# Charge and Aromaticity at a Lysine-Framed Site: Variants of a Nanobody Against a DUF3788 Domain

The target was a DUF3788 domain-containing protein from Bacteroidota, and the binder was a nanobody. The site posed a mixed chemical problem. Its strands offered an apolar, largely aromatic surface that included Y52, L59, W71 and F84, continued by I112 and L115 from a loop. Around this surface stood many lysines, among them K61, K66, K88, K114, K138 and K142, with a few acidic residues such as E48 and D54 between them. A binder therefore had to cover greasy rings and answer positive charge within one interface.

Structures and outcomes alike came from computational prediction; nothing here was measured. Residues are numbered sequentially along each chain, not by an antibody scheme.

Target sequence: MEAQMLLRDADIFPSDKILEEALGKNIHNVLLSFLEAVTNKEYGLVIEWRYYNDGKAWLGKAVYKKKTIFWLSVWEGFFKTSFFFTEKHLEAIAELDISETIKDEFAKAKTIGKLISMIFDVNKEDQLDDLLTVVRFKKSLK

Starting nanobody: QVQLVESGGGLVQAGGSLRLSCAASGSTFDYEAMGWYRQAPGKQRELVAAIDSDGEIYYADSVKGRFTLSRDNAKNTVYLQMNSLKPEDTAVYYCNVFLFFSYWGQGTQVTVSS

Backbone model:
Amino acid sequence: MEAQMLLRDADIFPSDKILEEALGKNIHNVLLSFLEAVTNKEYGLVIEWRYYNDGKAWLGKAVYKKKTIFWLSVWEGFFKTSFFFTEKHLEAIAELDISETIKDEFAKAKTIGKLISMIFDVNKEDQLDDLLTVVRFKKSLK
Amino acid sequence: QVQLVESGGGLVQAGGSLRLSCAASGSTFDYEAMGWYRQAPGKQRELVAAIDSDGEIYYADSVKGRFTLSRDNAKNTVYLQMNSLKPEDTAVYYCNVFLFFSYWGQGTQVTVSS
């Protein structure tokens, strides 16, 4: 079964209720924990939701000051966070205290020009420590 | 959401110059990267120059020192100034914008005669 991207109706803003309906209660609780952590005073991120016609989906963009930290998309069975890095970050990422699974997937990622994606498909709370480590790392750049 | 308008290609003798432009239109525009790729007949499309959201500019080794990428944020436009053109620069040049989804222009032909 292929994972299906959700939030595809431009007329339906992804309110908290809509997000819970899309993800189910358990995964929605993980999303709430993650969003609370990254939007608190220490992390300082702002989440901006917009509908993108070319992908026909609502996406969340997590911004720190003027810098995009990650993209948030909602799929059947998980939410996805997408980080973009370049070759200059490879050595530092290899040294992050995150699971080897994430590092292995990043090492195999297809490039988009000079951009290399790091993807989290999140459906469990125990994934959040690694995810927050990457958020802090991305915030610290430049 | 994103529409790309390219211009500036043409025929030029070796040693000459051309300036390509690519205007991105839509609502408030931000991107992870914007720039230019090129494809010569029988070859793979290759990155020429790109600017990321932090303002860092990347060039292919084959064009460094000869090509200059610049950006006009007020117009959401990038420019590629191509100096000291060589026959091997002959290709179709494509504007590319990446903002989670990848958007491509129609391409503009650059032909450099010896």

In the starting model, F98, F100 and F101 of the binder's CDR3 covered the apolar surface. D30 in CDR1 and E56 in CDR2 formed salt bridges with the target's K61 and K88. Each variant below was built on the best design so far, which at first was this starting nanobody.

## 1. A33P with F98L

This variant combined A33P in CDR1 with F98L in CDR3, and it was expected to reduce affinity greatly. A33 had rested on the target's L115, whereas P33 sat against W71 and F84. F98 had touched F84, I112 and L115, and L98 lost I112. The whole pose moved: the binder's V2 gained contacts with Y51, Y52 and N53, while the D30 salt bridge to K61 and the E32 hydrogen bond to W71 disappeared. Proline's rigidity may have contributed, but the two changes could not be separated. The starting design was kept.

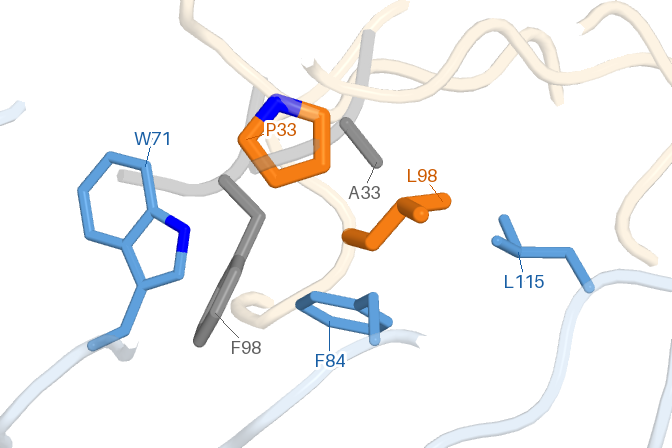
Close-up of A33P and F98L near the target's W71, F84 and L115, with the old side chains gray, the new ones orange, the target's residues blue and the old binder laid onto the new pose. These views use one predicted model apiece and draw its polar contacts as dashes; the description keeps to bonds found in a majority of the models.

## 2. E56Y with Y58D

Here two neighbouring CDR2 residues changed, E56Y and Y58D, and the modelled interaction became weaker. E56 had formed a salt bridge with the target's K88; Y56 made only slight contact with E87 and K88. Y58 had lain against K114, and D58 stayed there and added a salt bridge. The pair thus gave up one charge pairing and gained another, so charge alone did not explain the loss. The starting design remained the reference.

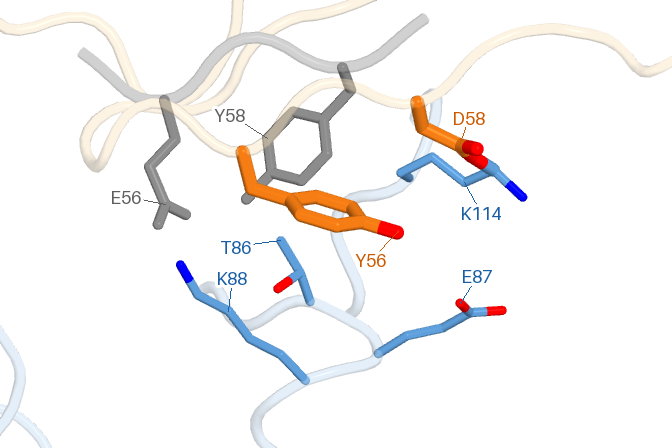
Close-up of E56Y and Y58D, with the target's T86, E87, K88 and K114.

## 3. F98Y

The single change F98Y, in CDR3, was predicted to cost a great deal of affinity. F98 had been in contact with the target's F84, I112 and L115, all apolar. With tyrosine the model gave no reliable placement, so there were no new contacts to compare. Tyrosine keeps the ring but adds a polar hydroxyl, which probably suited these apolar neighbours poorly. The change was not carried forward.

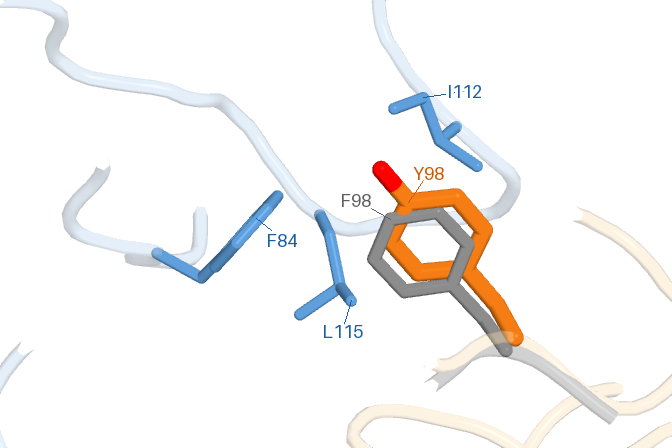
Close-up of F98Y, with the target's F84, I112 and L115.

## 4. F100N

F100N, also in CDR3, was expected to reduce affinity, though less drastically than F98Y. F100 had packed against the target's L59, W71 and F84. N100 still reached L59 and W71 but lost F84, while the binder's D30 gained contact with K61. A likely reason is that a small, polar amide replaced a large aromatic ring on a greasy surface. F100 was retained.

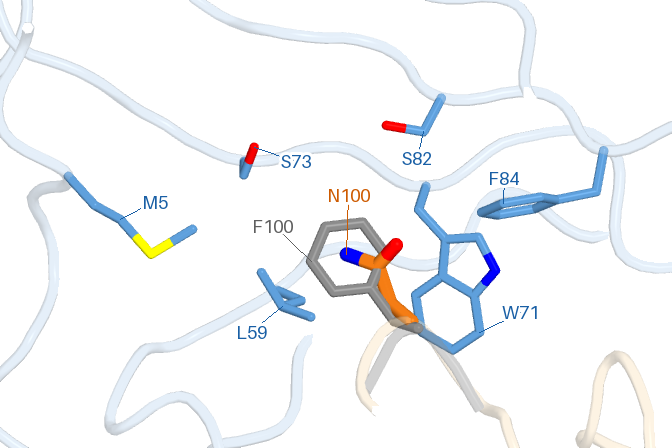
Close-up of F100N, with the target's M5, L59, W71, S73, S82 and F84.

## 5. E32F with Y103R

This variant joined E32F in CDR1 to Y103R in CDR3, and its modelled interaction was much weaker. E32 had hydrogen-bonded to the target's W71 and touched F84, and Y103 had rested on the target's D54. Neither new residue received a dependable position, so the contacts could not show what went wrong. Arginine might have been expected to pair with D54, yet no such pairing could be read from the model. Blame could not be divided between the changes, and both were dropped.

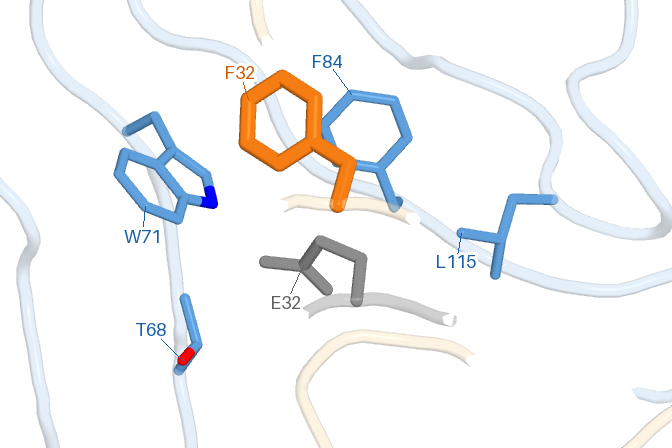
Close-up of E32F, with the target's T68, W71, F84 and L115.

## 6. Y58L

Y58L changed the CDR2 tyrosine alone, and affinity was predicted to fall. L58 kept its predecessor's contact with the target's K114. Nearby, A50 and D52 of the binder also engaged K114, D52 through a salt bridge, and the backbone of E56 hydrogen-bonded to the same lysine. Against this, Q1 lost its hydrogen bond to the backbone of Y51, and L47 left K114. Leucine lacks tyrosine's ring and hydroxyl, which may have mattered more than the gains. Y58 stayed in the best design so far.

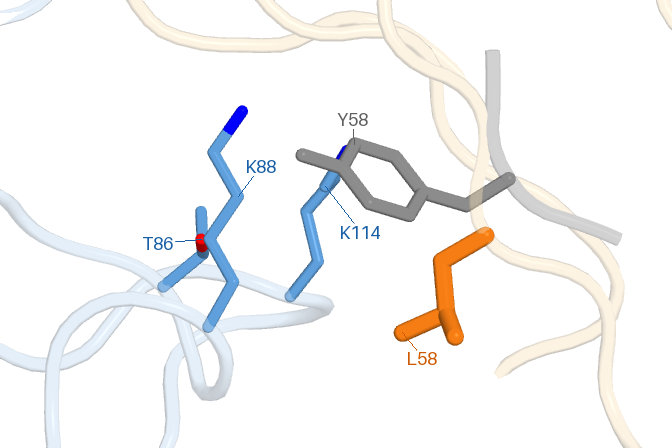
Close-up of Y58L, with the target's T86, K88 and K114.

## 7. D54E with L99D

In this variant D54E lengthened an acidic CDR2 side chain and L99D placed a new acid in CDR3. Together they were expected to enhance affinity. The binder's D54 had only grazed K67 and K142 of the target; E54 formed a salt bridge with K88, hydrogen-bonded to H89 and to the backbone of K142, and packed on K88 and K142. L99 had touched Y52, whereas D99 formed a salt bridge with K61 and packed on W71. F29 also gained contact with K61 and V63, although D30 lost its salt bridge to K61 and E32 its hydrogen bond to W71. Negative charge facing lysines plausibly helped, but the share owed to each change was unknown. Both were carried forward.

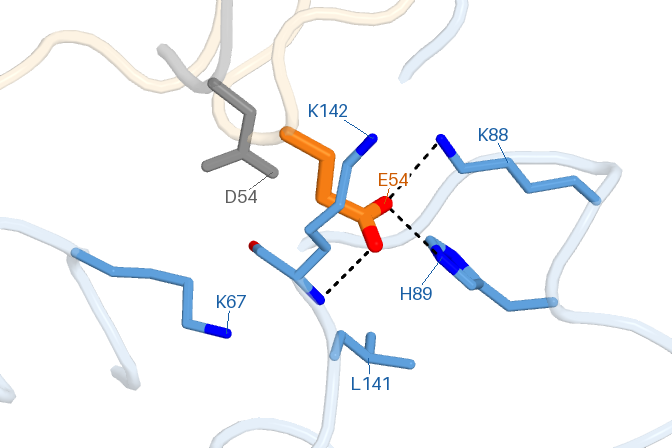
Close-up of D54E, with the target's K67, K88, H89, L141 and K142.

## 8. E56D

E56D shortened the acid at CDR2 position 56, and the modelled interaction became stronger. The contacts looked the same before and after: E56 and D56 each packed on the target's K88 and formed a salt bridge with it. They showed that the charge pairing survived the shorter side chain, but not why the prediction improved. D56 joined E54 and D99 in the best design so far.

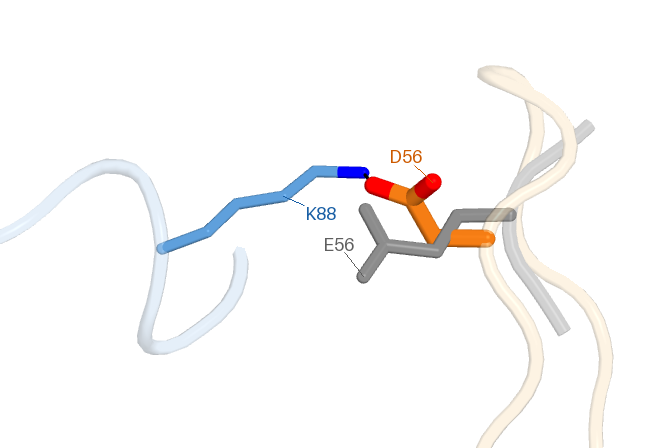
Close-up of E56D, with the target's K88.

## 9. F29D with A33L

Two CDR1 changes, F29D and A33L, were made together, and the pair was predicted to strengthen binding. F29 had packed against the target's E48, K61, V63 and K66. D29 kept V63 and K66 and formed a salt bridge with K61, at the price of lying close to the like-charged E48. A33 had touched only L115; L33 reached G113 and K114 as well. D30 also gained contact with K66. The larger apolar residue at 33 and the new charge pairing at 29 were both plausible contributors, but this variant did not separate them. Both changes were kept.

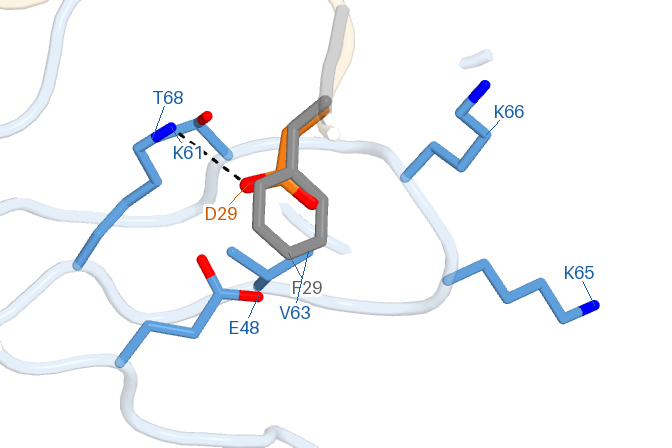
Close-up of F29D, with the target's E48, K61, V63, K65, K66 and T68.

## 10. F98L

F98L was now made by itself, and a large loss of affinity was predicted. L98 still packed on the target's I112 and L115 but no longer on F84. Elsewhere in the binder, E32 lost T68 and its hydrogen bond to W71 while gaining L115, and L47 let go of K114. The likeliest reason is that leucine, smaller and without a ring, covered the aromatic surface less well. F98 was kept.

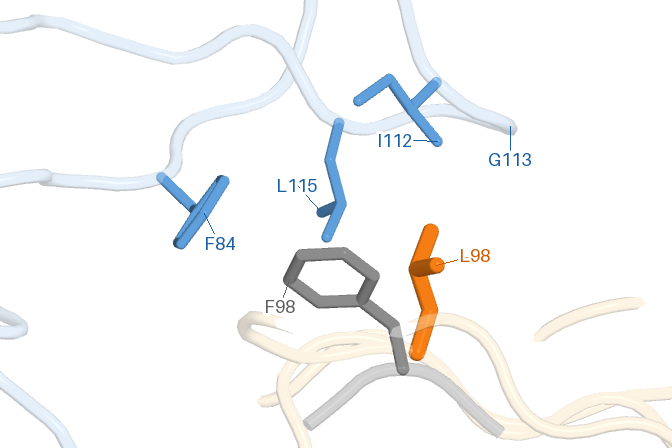
Close-up of F98L, with the target's F84, I112, G113 and L115.

## 11. T28I

With T28I in CDR1, the modelled interaction weakened. T28 had only skirted the target's E48 and K66, and I28 held no steady contact at all. The neighbours fared worse: the G26 backbone hydrogen bond to R50, the S27 hydrogen bond to K61 and the D29 salt bridge with K61 were all lost, while E32 gained L115. A greasy side chain probably fitted poorly beside charged residues. T28 was restored.

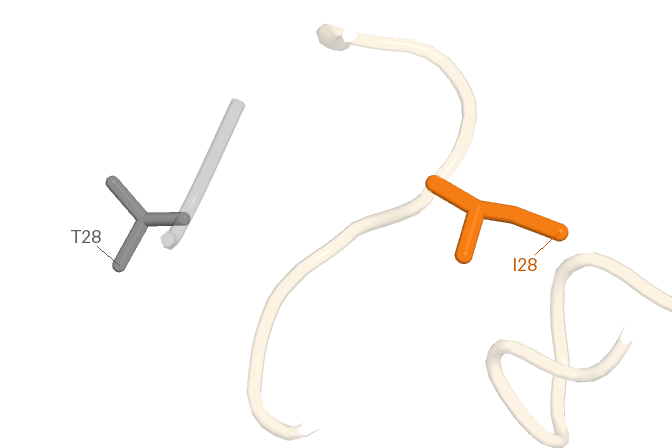
Close-up of T28I, with the old binder laid onto the new pose and no target residue close enough to be drawn.

## 12. D29R with F98W

D29R in CDR1 was paired with F98W in CDR3, and affinity was expected to drop sharply. D29 had formed a salt bridge with the target's K61 and packed on V63 and K66; R29 merely brushed K66. W98 touched the same F84, I112 and L115 as F98 had. The G26 and S27 hydrogen bonds to R50 and K61 also vanished, as did the backbone pairing of D30 with K66. Arginine brought positive charge towards lysines, a probable handicap, yet the bulkier tryptophan could not be cleared of blame. Neither change was retained.

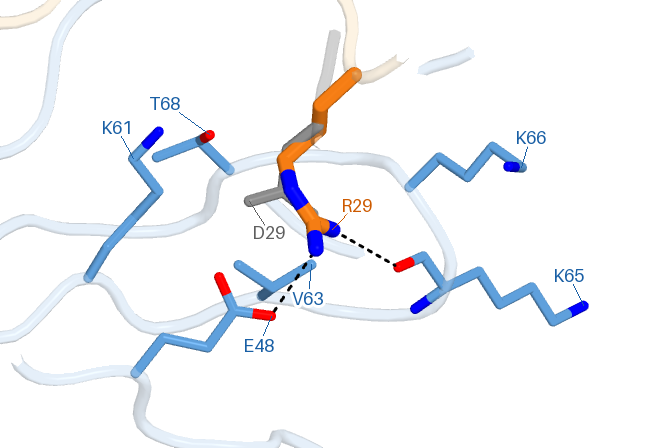
Close-up of D29R, with the target's E48, K61, V63, K65, K66 and T68.

## 13. D29G

D29G removed the side chain at position 29, and the predicted affinity was essentially unchanged. G29 lay only loosely near the target's K61 and K66, without the salt bridge to K61 but also without the like charge beside E48. T28 gained a hydrogen bond to E48, the backbone of D30 one to T68, and E32 a contact with L115. Attraction and repulsion at D29 may roughly have cancelled. With no gain predicted, the best design so far kept its aspartate.

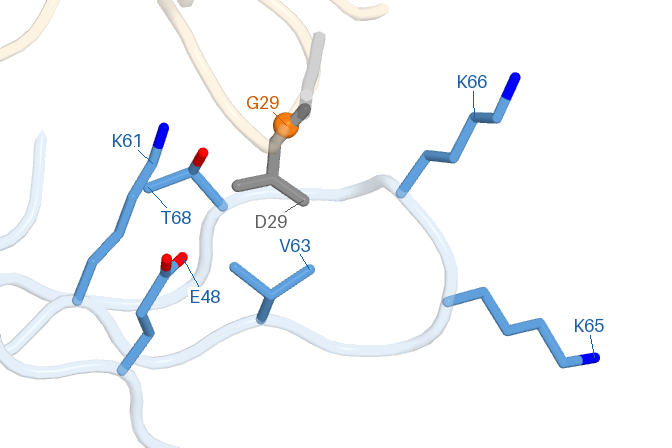
Close-up of D29G, with the target's E48, K61, V63, K65, K66 and T68.

## 14. D30G with F98H

This variant carried D30G in CDR1 and F98H in CDR3, and its modelled interaction was far weaker. G30 kept the backbone pairing with the target's K66 and added a backbone hydrogen bond to T68, but lost the side-chain packing on K66. H98 remained on I112 and L115 but gave up F84. The hydrogen bonds from G26 to R50 and from S27 to K61 were lost too. Histidine's polarity probably suited the apolar neighbours badly, although D30G could have shared in the loss. Both original residues stayed.

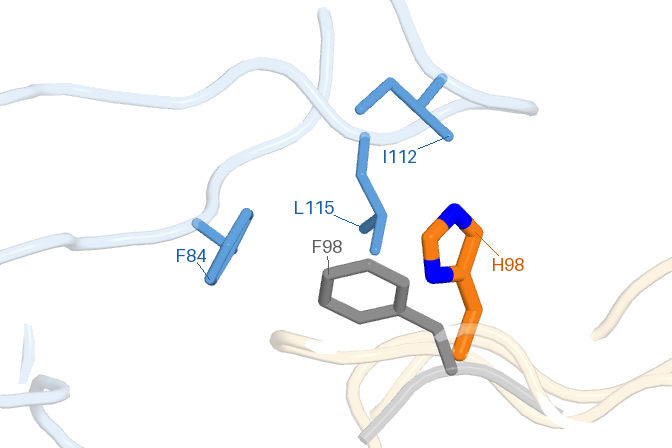
Close-up of F98H, with the target's F84, I112 and L115.

## 15. L33V with Y58A

L33V in CDR1 and Y58A in CDR2 both trimmed side chains, and together they were predicted to weaken binding severely. L33 had packed on the target's G113, K114 and L115; V33 kept only L115. Y58 had hydrogen-bonded to T86 and lain against K114, which A58 scarcely met. D30 gained a salt bridge with K61, but Q1 lost its contacts with Y51 and Y52. Reduced coverage was the likely cause, without showing which position mattered more. L33 and Y58 were kept.

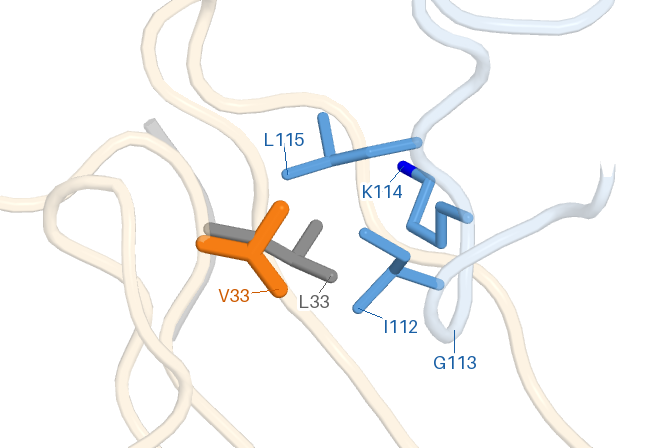
Close-up of L33V, with the target's I112, G113, K114 and L115.

## 16. D99V

D99V replaced the CDR3 acid alone, and a large loss of affinity was expected. V99 still packed on the target's W71 but could not form the salt bridge that D99 had made with K61. D30 took up a salt bridge with that lysine, yet Q1 lost Y52, and the G26 and S27 hydrogen bonds disappeared. The missing negative charge at position 99 was the most direct explanation. D99 remained.

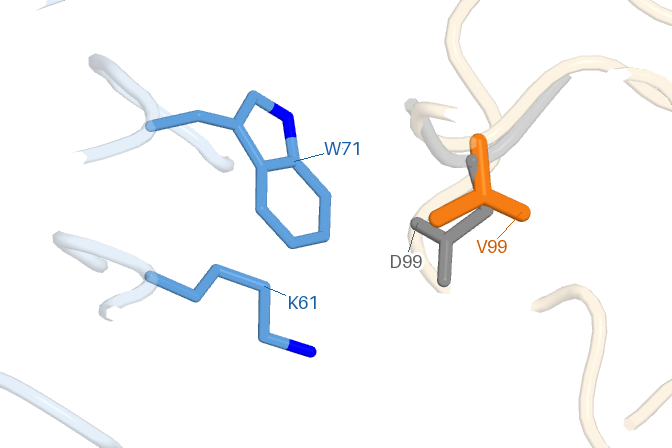
Close-up of D99V, with the target's K61 and W71.

## 17. E54G with F101M

E54G in CDR2 was combined with F101M in CDR3, and affinity was predicted to decrease. E54 had paired with the target's K88 and hydrogen-bonded to H89 and the backbone of K142; G54 barely approached K88 and K142. F101 had covered Y52, D54, G55 and L59 of the target, of which M101 kept only D54. Lost charge and lost aromatic coverage were both plausible causes, and they could not be told apart. Neither change was adopted.

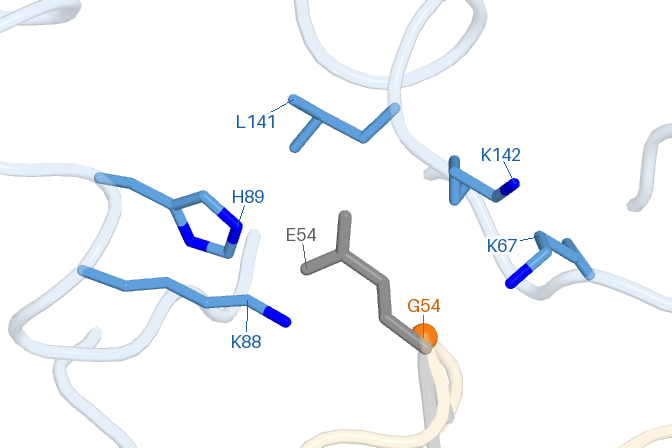
Close-up of E54G, with the target's K67, K88, H89, L141 and K142.

## The final design

The best design overall carried F29D, A33L, D54E, E56D and L99D, and its predicted affinity was far better than that of the starting nanobody.

Final nanobody: QVQLVESGGGLVQAGGSLRLSCAASGSTDDYELMGWYRQAPGKQRELVAAIDSEGDIYYADSVKGRFTLSRDNAKNTVYLQMNSLKPEDTAVYYCNVFDFFSYWGQGTQVTVSS

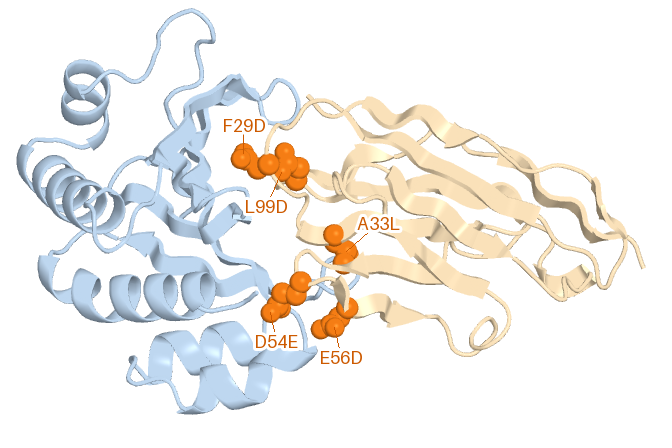
The whole final complex, with the target pale blue, the binder pale orange and the side chains that differ from the start shown as orange spheres.

## What this target wants from a binder

The predictions favored an aromatic core in CDR3. Position 98 was the most demanding: leucine and tyrosine each failed badly alone, and tryptophan and histidine failed in combinations, so phenylalanine is the choice to keep. Position 100 also favored phenylalanine over asparagine. Phenylalanine at 101 looked useful, but its only replacement came together with E54G.

Around that core, the predictions favored acids facing the target's lysines. The clearest case was D99 opposite K61, where valine alone was costly. E54 and D56, both facing K88, belonged to the best design, and aspartate was preferred to glutamate at 56 for reasons the contacts did not reveal. Acid was not needed everywhere: at 29, glycine did as well as aspartate, and arginine appeared only in a failed pair.

Tyrosine is the safer choice at 58, since leucine alone was worse and aspartate and alanine fell in pairs. Leucine at 33 is supported, but only by paired changes. What to avoid, on these predictions, is polarity or lost bulk at 98 and 100, loss of the acid at 99, and a greasy residue at 28. Adding positive charge near the lysines also seems unwise, though that was never tested alone.